Substitutions in a minibinder against a bacterial nucleotidyl transferase domain

The target was a bacterial polymerase nucleotidyl transferase domain-containing protein.

Target sequence: MKPSEALIANRVAIRRIVELHRAGNARIFGSVLRGEDTDASDLDILVDPTPQTTLFDIGAIRHELSKLLGVPVDVLTPNALPDTFRAAILDQAQAI

Starting binder: SEEKRRDVREFREDAEEFRSLPREDKLRVVRMVMGPRATQREVREALDGDGNLYDQMQEFLEAVEEEGLPEEMVRRYRDYLRDLLEEL

Predicted structure:
């Protein structure tokens, strides 16, 4: 299954999982955003942390979304984005 | 509730199991939490530094008591930590 298909089928559940783990504003970026995803692609998700959000929270989101969607999921915060690409990704990312 | 208190107790017990692991196993857990992008340096910092992974588990337990976090959130975090330890 392509990540784009998993996303479309599960938008509400994805947002809920993000919010239950102390984060918000779930967005996509990467190949799914560009319509270029394949069966081998990851689903790339960007979330906004709160001041209380920890690595454990982000890890939990990634873990639960991977299990829910049955595809590899990468979950990043703005600060975790590569410096070179951060501004572009933030500008282009689209809300789930 | 009784379920929330049980989930808190189990999370606390699993956090102590994590603390007691051999260093190699602790590093494996930290790598699982941080994902495939994390460098070895970042993983070691998340294990050894201020605000390390064990500290974050303790902060979660404190938040449950102080903020009254939802039962569903507590259960999900208990399940996650257990899954990490079972993956070893």
């Amino acid at each position: 299954m392509k990540p784009s298909e998993a996303l479309i089928a599960n938008r509400v559940a994805i947002r809920r999982i993000v919010e239950l783990h102390r984060a918000g504003n779930a967005r996509i970026f990467g190949s799914v955003l560009r319509g270029e995803d394949t069966d081998a692609s990851d689903l790339d998700i960007l979330v906004d942390p709160t001041p209380q959000t920890t690595l454990f929270d982000i890890g939990a989101i990634r873990h639960e979304l991977s299990k829910l969607l049955g595809v590899p999921v990468d979950v990043l915060t703005p600060n975790a984005l590569p410096d070179t690409f951060r501004a572009a990704i933030l500008d282009q990312a689209q809300a789930i | 509730s009784e379920e929330k208190r049980r989930d808190v107790r189990e999370f606390r017990e699993d956090a102590e199991e994590f603390r007691s692991l051999p260093r190699e196993d602790k590093l494996r857990v930290v790598r699982m939490v941080m994902g495939p992008r994390a460098t070895q340096r970042e993983v070691r910092e998340a294990l050894d530094g201020d605000g390390n992974l064990y500290d974050q588990m303790q902060e979660f337990l404190e938040a449950v008591e102080e903020e009254g976090l939802p039962e569903e959130m507590v259960r999900r975090y208990r399940d996650y930590l257990r899954d990490l330890l079972e993956e070893l």

None of these binders was made or assayed, and every structure and binding effect described is a prediction.

The first mutant changed methionine 34 and tyrosine 80 of the binder to leucine, and computed binding went down. In the parent, Tyr80 in helix 5 lay against target Phe56, Gly59, Ala60 and His63 and hydrogen bonded to the Gly59 backbone. Leucine kept the packing but had no hydroxyl for that bond. In helix 2, Leu34 touched target Leu55 as methionine had, and added a backbone hydrogen bond to Arg62. The loss at position 80 was a plausible cause, though the effects could not be separated. The starting design remained the parent.

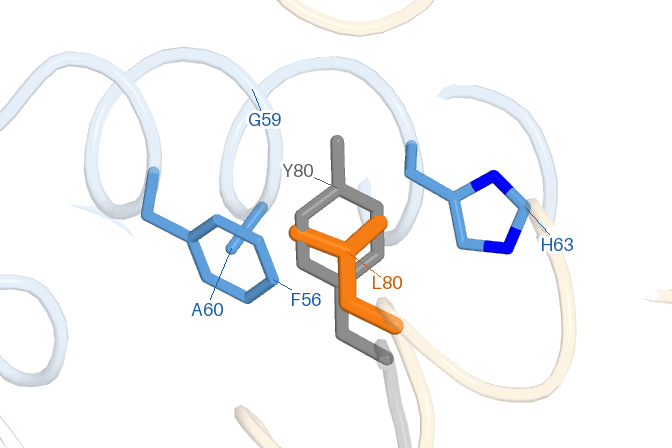
Tyrosine 80 to leucine beside target Phe56, Gly59, Ala60 and His63, with the old side chain gray, the new one orange and target residues blue. Each close-up shows one of several predicted models, with close polar atoms joined by dashes; the text goes by what most predictions agree on, which may be fewer bonds.

When glycine 35 was changed to leucine and leucine 84 to alanine, computed binding went down sharply, and the mutant could not be placed reliably on the target. Gly35, in a loop, had only grazed target Arg62, and Leu84, in helix 5, had only grazed target Phe56. Such faint contacts did not explain the drop. The loop may have needed glycine's flexibility, or the fold may have needed leucine's bulk.

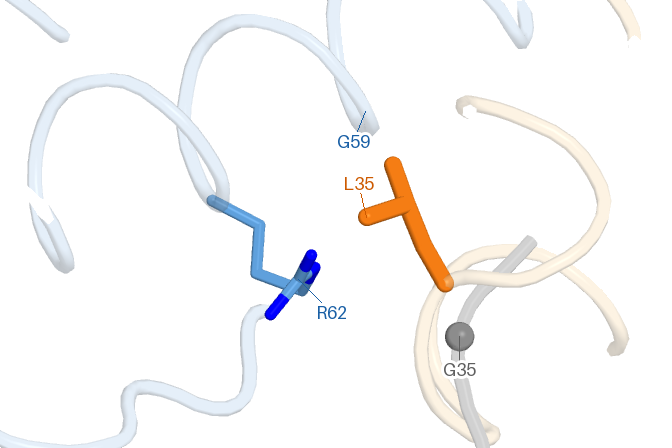
Glycine 35 to leucine, near target Gly59 and Arg62.

Tyrosine 80 to histidine, made alone, sent computed binding far down. The smaller ring met the same target residues but made no hydrogen bond to the Gly59 backbone, and binder Met34 lost touch with target Leu55. Both leucine and histidine had now preserved the packing partners without matching the parent, suggesting that this site suited tyrosine's long ring and terminal hydroxyl.

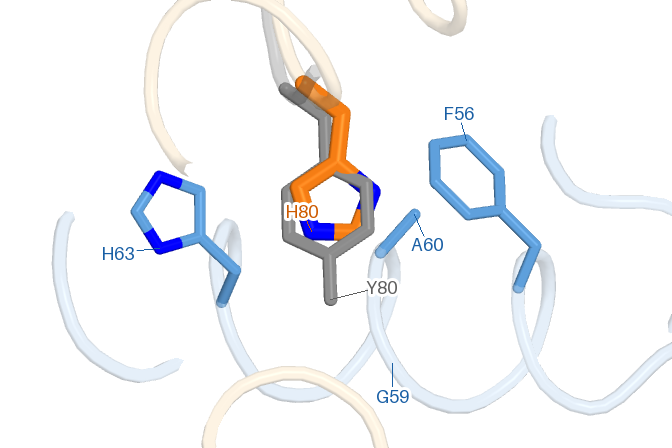
Tyrosine 80 to histidine, with target Phe56, Gly59, Ala60 and His63.

With valine 33 changed to isoleucine, computed binding went down. This helix 2 residue kept its contact with target Leu55 and its backbone hydrogen bond to Arg62, and the larger side chain also reached Phe56. However, binder Gln56 lost its hydrogen bond to the backbone of target Phe56. The added bulk may have bought nonpolar contact at the expense of a well-placed polar one.

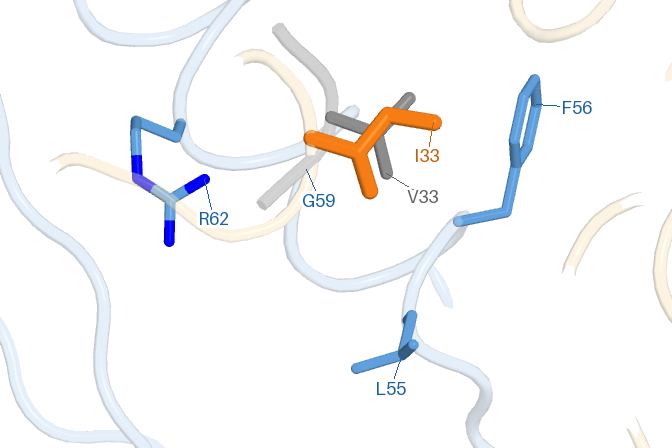
Valine 33 to isoleucine, with target Leu55, Phe56, Gly59 and Arg62.

Changing phenylalanine 11 to glutamine brought computed binding down steeply and left no dependable model of the complex. Phe11, in helix 1, had rested against target Phe56. A polar amide is a poor replacement for an aromatic ring in such a contact, and it may also have disturbed the packing of the binder's own helices.

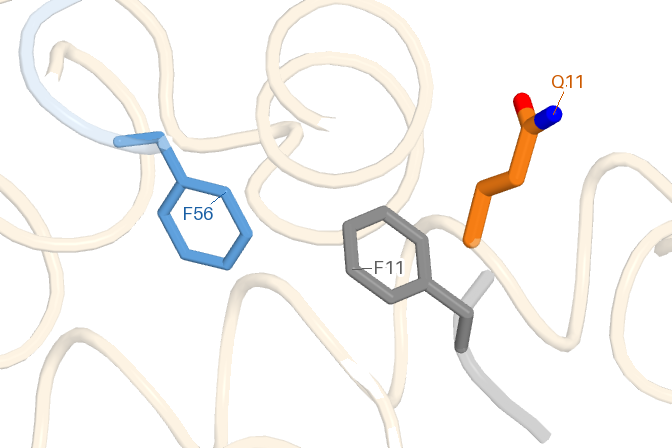
Phenylalanine 11 to glutamine, overlaid on the parent's bound position beside target Phe56.

The next mutant combined leucine 53 to phenylalanine with glutamine 56 to histidine, both in helix 4, and its computed binding went down. Phe53 still touched target Phe56. His56 stayed against target Thr54 but lacked glutamine's hydrogen bonds to the Leu55 and Phe56 backbone, which a rigid ring might have been unable to reach. Binder Met34 and Arg37 also came away from target Leu55 and Leu76, respectively.

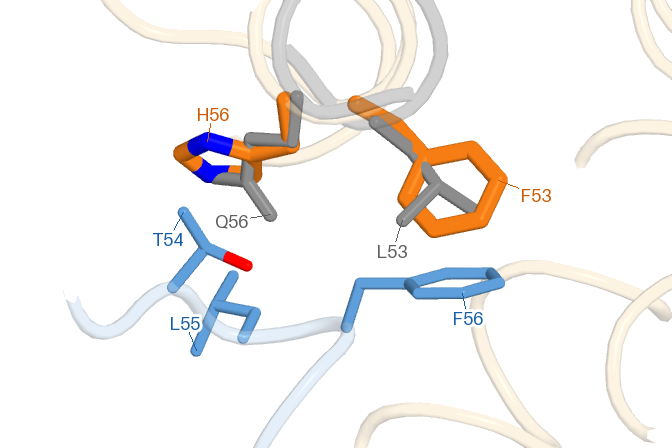
Glutamine 56 to histidine and leucine 53 to phenylalanine, with target Thr54, Leu55 and Phe56.

Arginine 37 to glutamate, together with leucine 53 to phenylalanine, drove computed binding down by a wide margin. Arg37, in a loop, had lain against target Leu76, whereas glutamate put a negative charge near target Asp74. Repulsion was a likely contributor. Phe53 again kept its contact with target Phe56, and binder Gln56 lost its hydrogen bond to that residue's backbone, so the larger ring may have shared the cost.

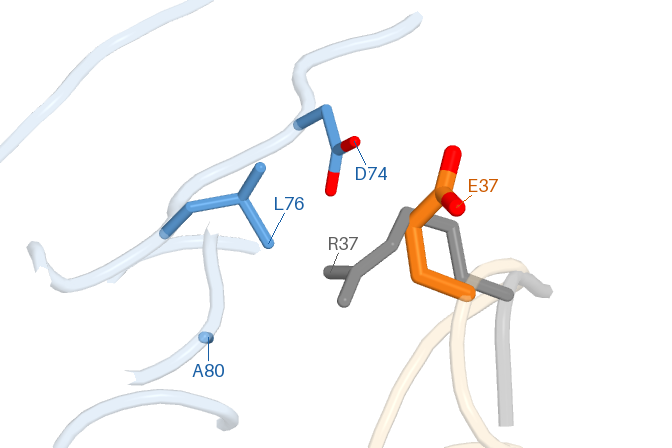
Arginine 37 to glutamate, with target Asp74, Leu76 and Ala80.

For leucine 81 to phenylalanine paired with aspartate 83 to glutamate, both in helix 5, computed binding went down. Phe81 met target Phe56 as leucine had. Glu83 retained the hydrogen bond to target His63 and the salt bridge with Lys67, but no longer packed against His63. Binder Gln56 once more lost its bond to the target Phe56 backbone, hinting that extra bulk near this spot disturbed the fit.

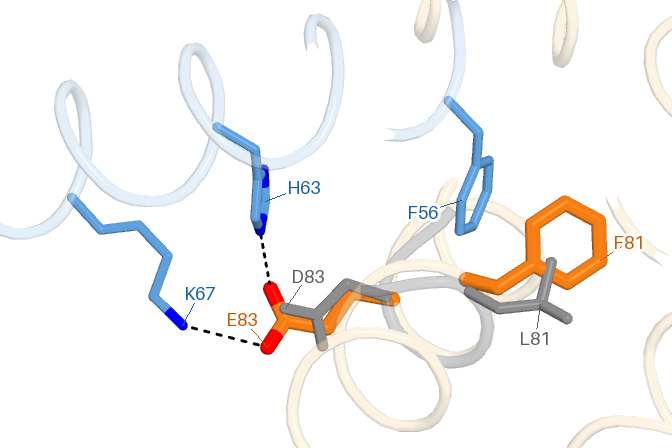
Aspartate 83 to glutamate and leucine 81 to phenylalanine, with target Phe56, His63 and Lys67.

Alanine 15 to valine and glutamine 56 to glutamate were made together, and computed binding went up. Position 15, in helix 1, had no lasting target contact in either form. Glu56 kept the Thr54 contact and the hydrogen bonds to the backbone of target Leu55 and Phe56, and now also packed against Leu55. Those two residues begin a target helix, where exposed backbone NH groups suit a carboxylate. Binder Met57 gained contact with target Phe56, while Met34 left Leu55. Glutamate offered the readier explanation, though valine could have helped within the fold. This mutant became the parent.

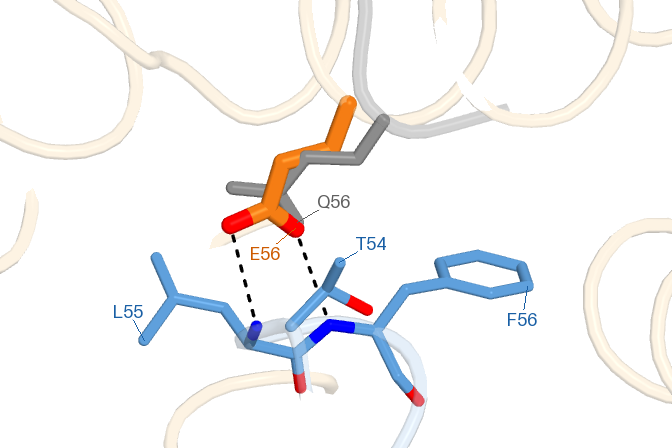
Glutamine 56 to glutamate, with target Thr54, Leu55 and Phe56.

In the new parent, methionine 73 to aspartate with tyrosine 77 to isoleucine took computed binding down greatly. Both sites lay in helix 5. Met73 had packed against target Arg22, but aspartate only brushed Leu20. Tyr77 had hydrogen bonded to target Arg22, Thr54 and Asp57, whereas isoleucine kept just a nonpolar contact with Phe56. Leaving those polar groups without their partner probably contributed to the loss.

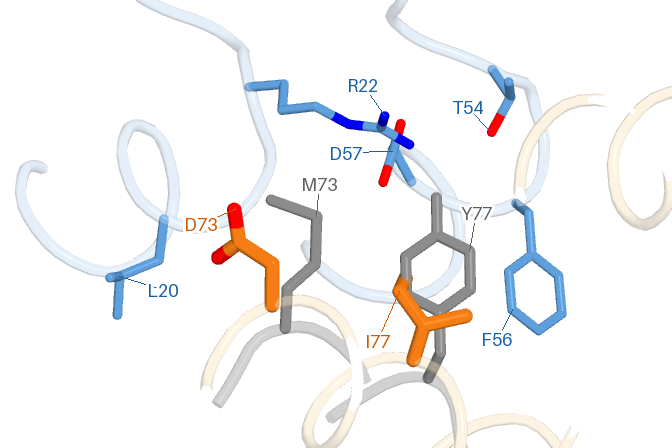
Tyrosine 77 to isoleucine and methionine 73 to aspartate, with target Leu20, Arg22, Thr54, Phe56 and Asp57.

After glutamate 56 was changed to lysine and arginine 76 to leucine, computed binding went down. Lys56 still touched target Thr54, but its ammonium group could not accept the backbone hydrogen bonds. In helix 5, Arg76 had lain against target Leu20, His21 and Glu64 and formed a salt bridge with Glu64. Leucine gave up that bridge and the His21 contact. New packing of binder Met34 and Leu53 against target Leu55 evidently did not compensate.

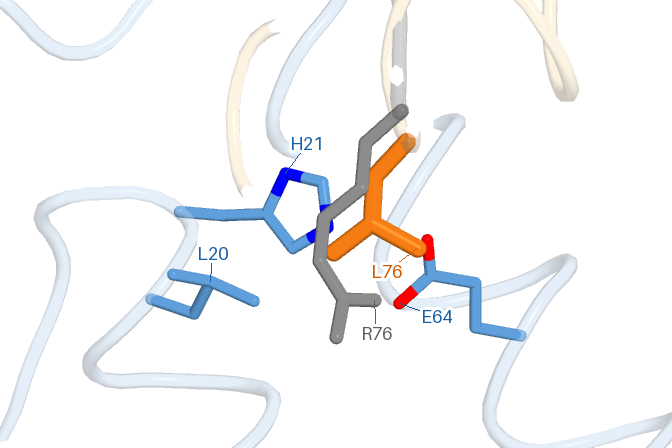
Arginine 76 to leucine, with target Leu20, His21 and Glu64.

A mutant carrying leucine 53 to tyrosine and methionine 73 to alanine saw computed binding go down heavily. Tyr53 remained against target Phe56, but Ala73 lost methionine's contact with Arg22 and found no other. Binder Arg76 and Asp83 also stopped packing against target His21 and His63, respectively. Both shortenings of Met73 and every ring at position 53 had accompanied losses, although none was examined alone.

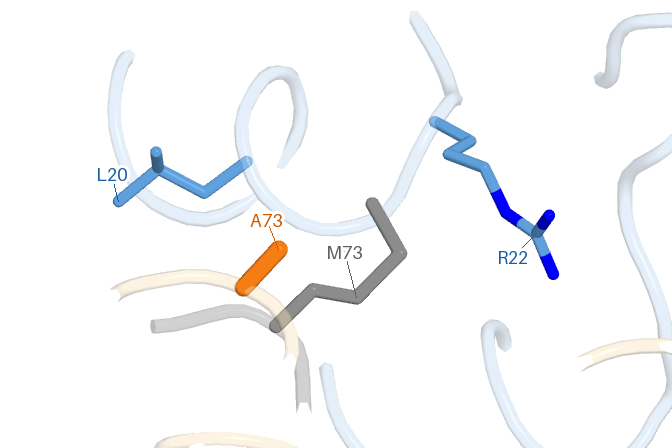
Methionine 73 to alanine, near target Leu20 and Arg22.

With glutamate 56 to tyrosine and arginine 76 to glutamate, computed binding went down. Tyr56 packed against target Thr54 and Leu55 but made neither backbone hydrogen bond. Glu76 kept the Leu20 contact and hydrogen bonded to His21, yet lost all contact with target Glu64, whose charge it now shared. As in the mutant with Lys56 and Leu76, the loss of polar partners at both sites offered a likely explanation.

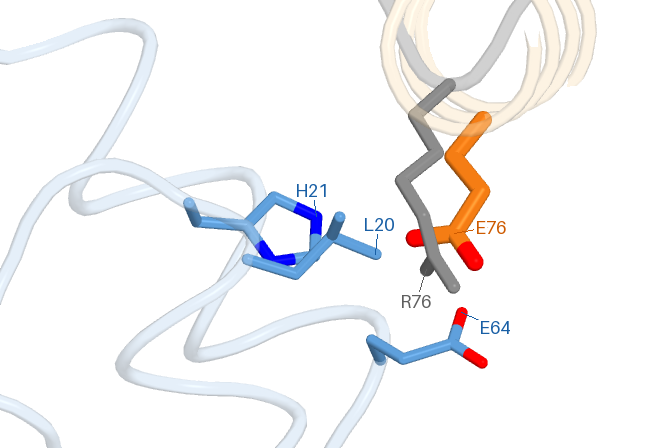
Arginine 76 to glutamate, with target Leu20, His21 and Glu64.

Arginine 37 and arginine 76 were then both changed to histidine, and computed binding went up. In this parent, Arg37 had formed salt bridges with target Asp44 and Asp74, while His37 kept only the contact with Leu76. His76 exchanged the Glu64 salt bridge for hydrogen bonds to both target His21 and Glu64, packing against each. Binder Pro70 and Met73 reached target Leu20, and Leu84 reached Phe56, although Tyr80 lost its bond to Gly59 and Asp83 its bridge to Lys67. The compact ring at position 76 may have let helix 5 settle more favorably, but neither substitution could be credited separately. Both were carried into the next parent.

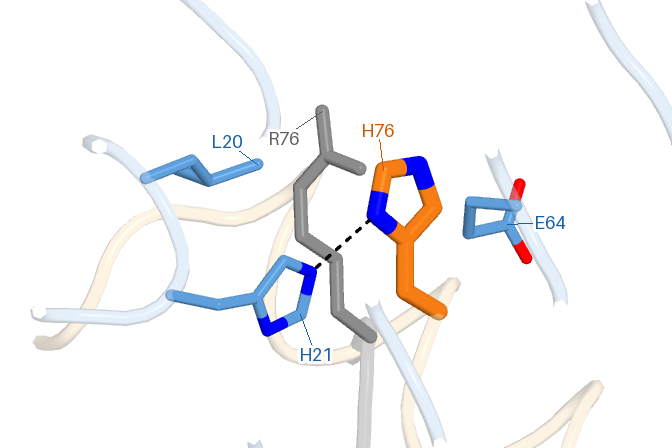
Arginine 76 to histidine, with target Leu20, His21 and Glu64.

Tyrosine 77 to lysine was made alone, and computed binding went up. Lysine gave up the hydrogen bonds to target Arg22 and Thr54, but formed a salt bridge with Asp57 and a hydrogen bond to His21 while still packing against His21 and Phe56. Unlike isoleucine, it supplied a polar tip as well as a hydrocarbon stem, which apparently outweighed the nearby positive charge of Arg22. Binder Tyr80 and Asp83 also recovered their links to target Gly59 and Lys67. This mutant became the parent.

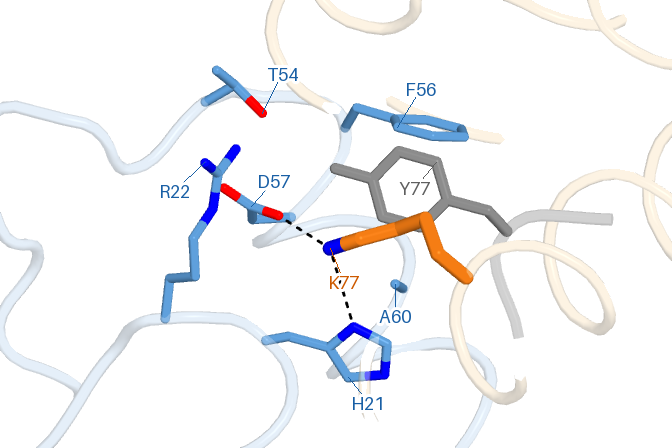
Tyrosine 77 to lysine, with target His21, Arg22, Thr54, Phe56, Asp57 and Ala60.

On changing leucine 84 to phenylalanine, computed binding went down. Leucine had scarcely reached target Phe56, and the ring lay against His63 instead. Binder Tyr80 lost its hydrogen bond to the target Gly59 backbone, and Val33 lost contact with Phe56. Despite some new contacts elsewhere, the bulkier residue seemed to unsettle its neighbors, and the substitution was not kept.

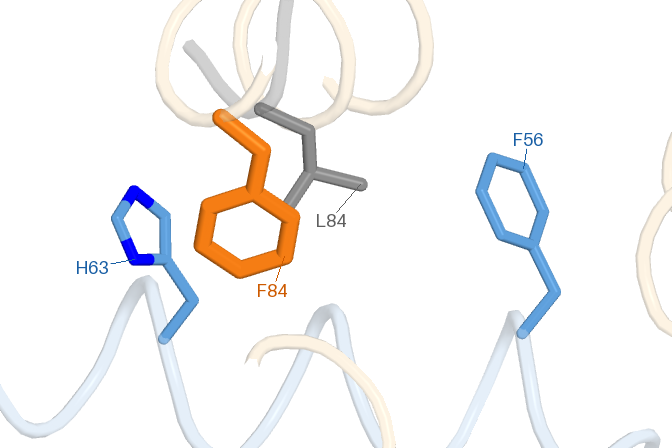
Leucine 84 to phenylalanine, with target Phe56 and His63.

The best design was therefore the Lys77 mutant, which also carried Val15, His37, Glu56 and His76. Its computed binding was far above that of the starting design, and its interface was predicted with confidence.

Final binder: SEEKRRDVREFREDVEEFRSLPREDKLRVVRMVMGPHATQREVREALDGDGNLYDEMQEFLEAVEEEGLPEEMVRHKRDYLRDLLEEL

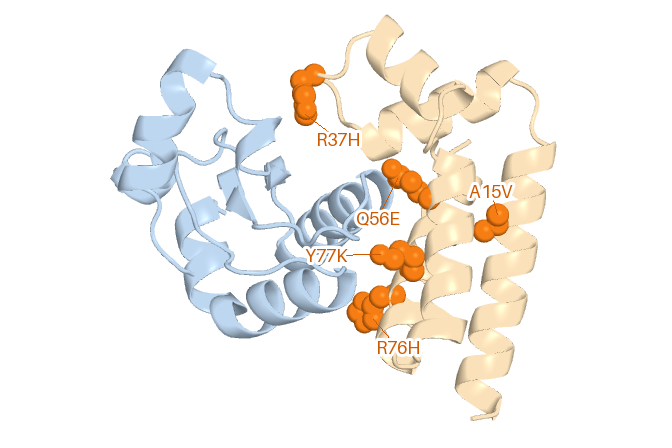
The final complex, with the target pale blue, the binder pale orange and the side chains that differ from the start as orange spheres.

The predictions favored a binder that surrounded target Phe56 with nonpolar surface from Phe11, Val33, Leu53, Met57 and Tyr80. Around that center, they favored an acceptor such as Glu56 for the backbone of target Leu55 and Phe56, and tyrosine at position 80 to cover Gly59, Ala60 and His63 and bond to the Gly59 backbone. Elsewhere on helix 5, the best design set Glu72 against target Arg16, Met73 against Leu20, a compact polar His76 beside Glu64, a long basic Lys77 against Asp57, and Asp83 against His63 and Lys67.

The predictions disfavored a polar replacement for Phe11, a smaller residue at position 80 and extra bulk at 33 or 84. On the less direct evidence of paired substitutions, they also disfavored rings at 53 or 81, short side chains at 73, a purely nonpolar residue at 77, acids facing target Asp74 or Glu64, and any residue at 56 that gave up the backbone hydrogen bonds.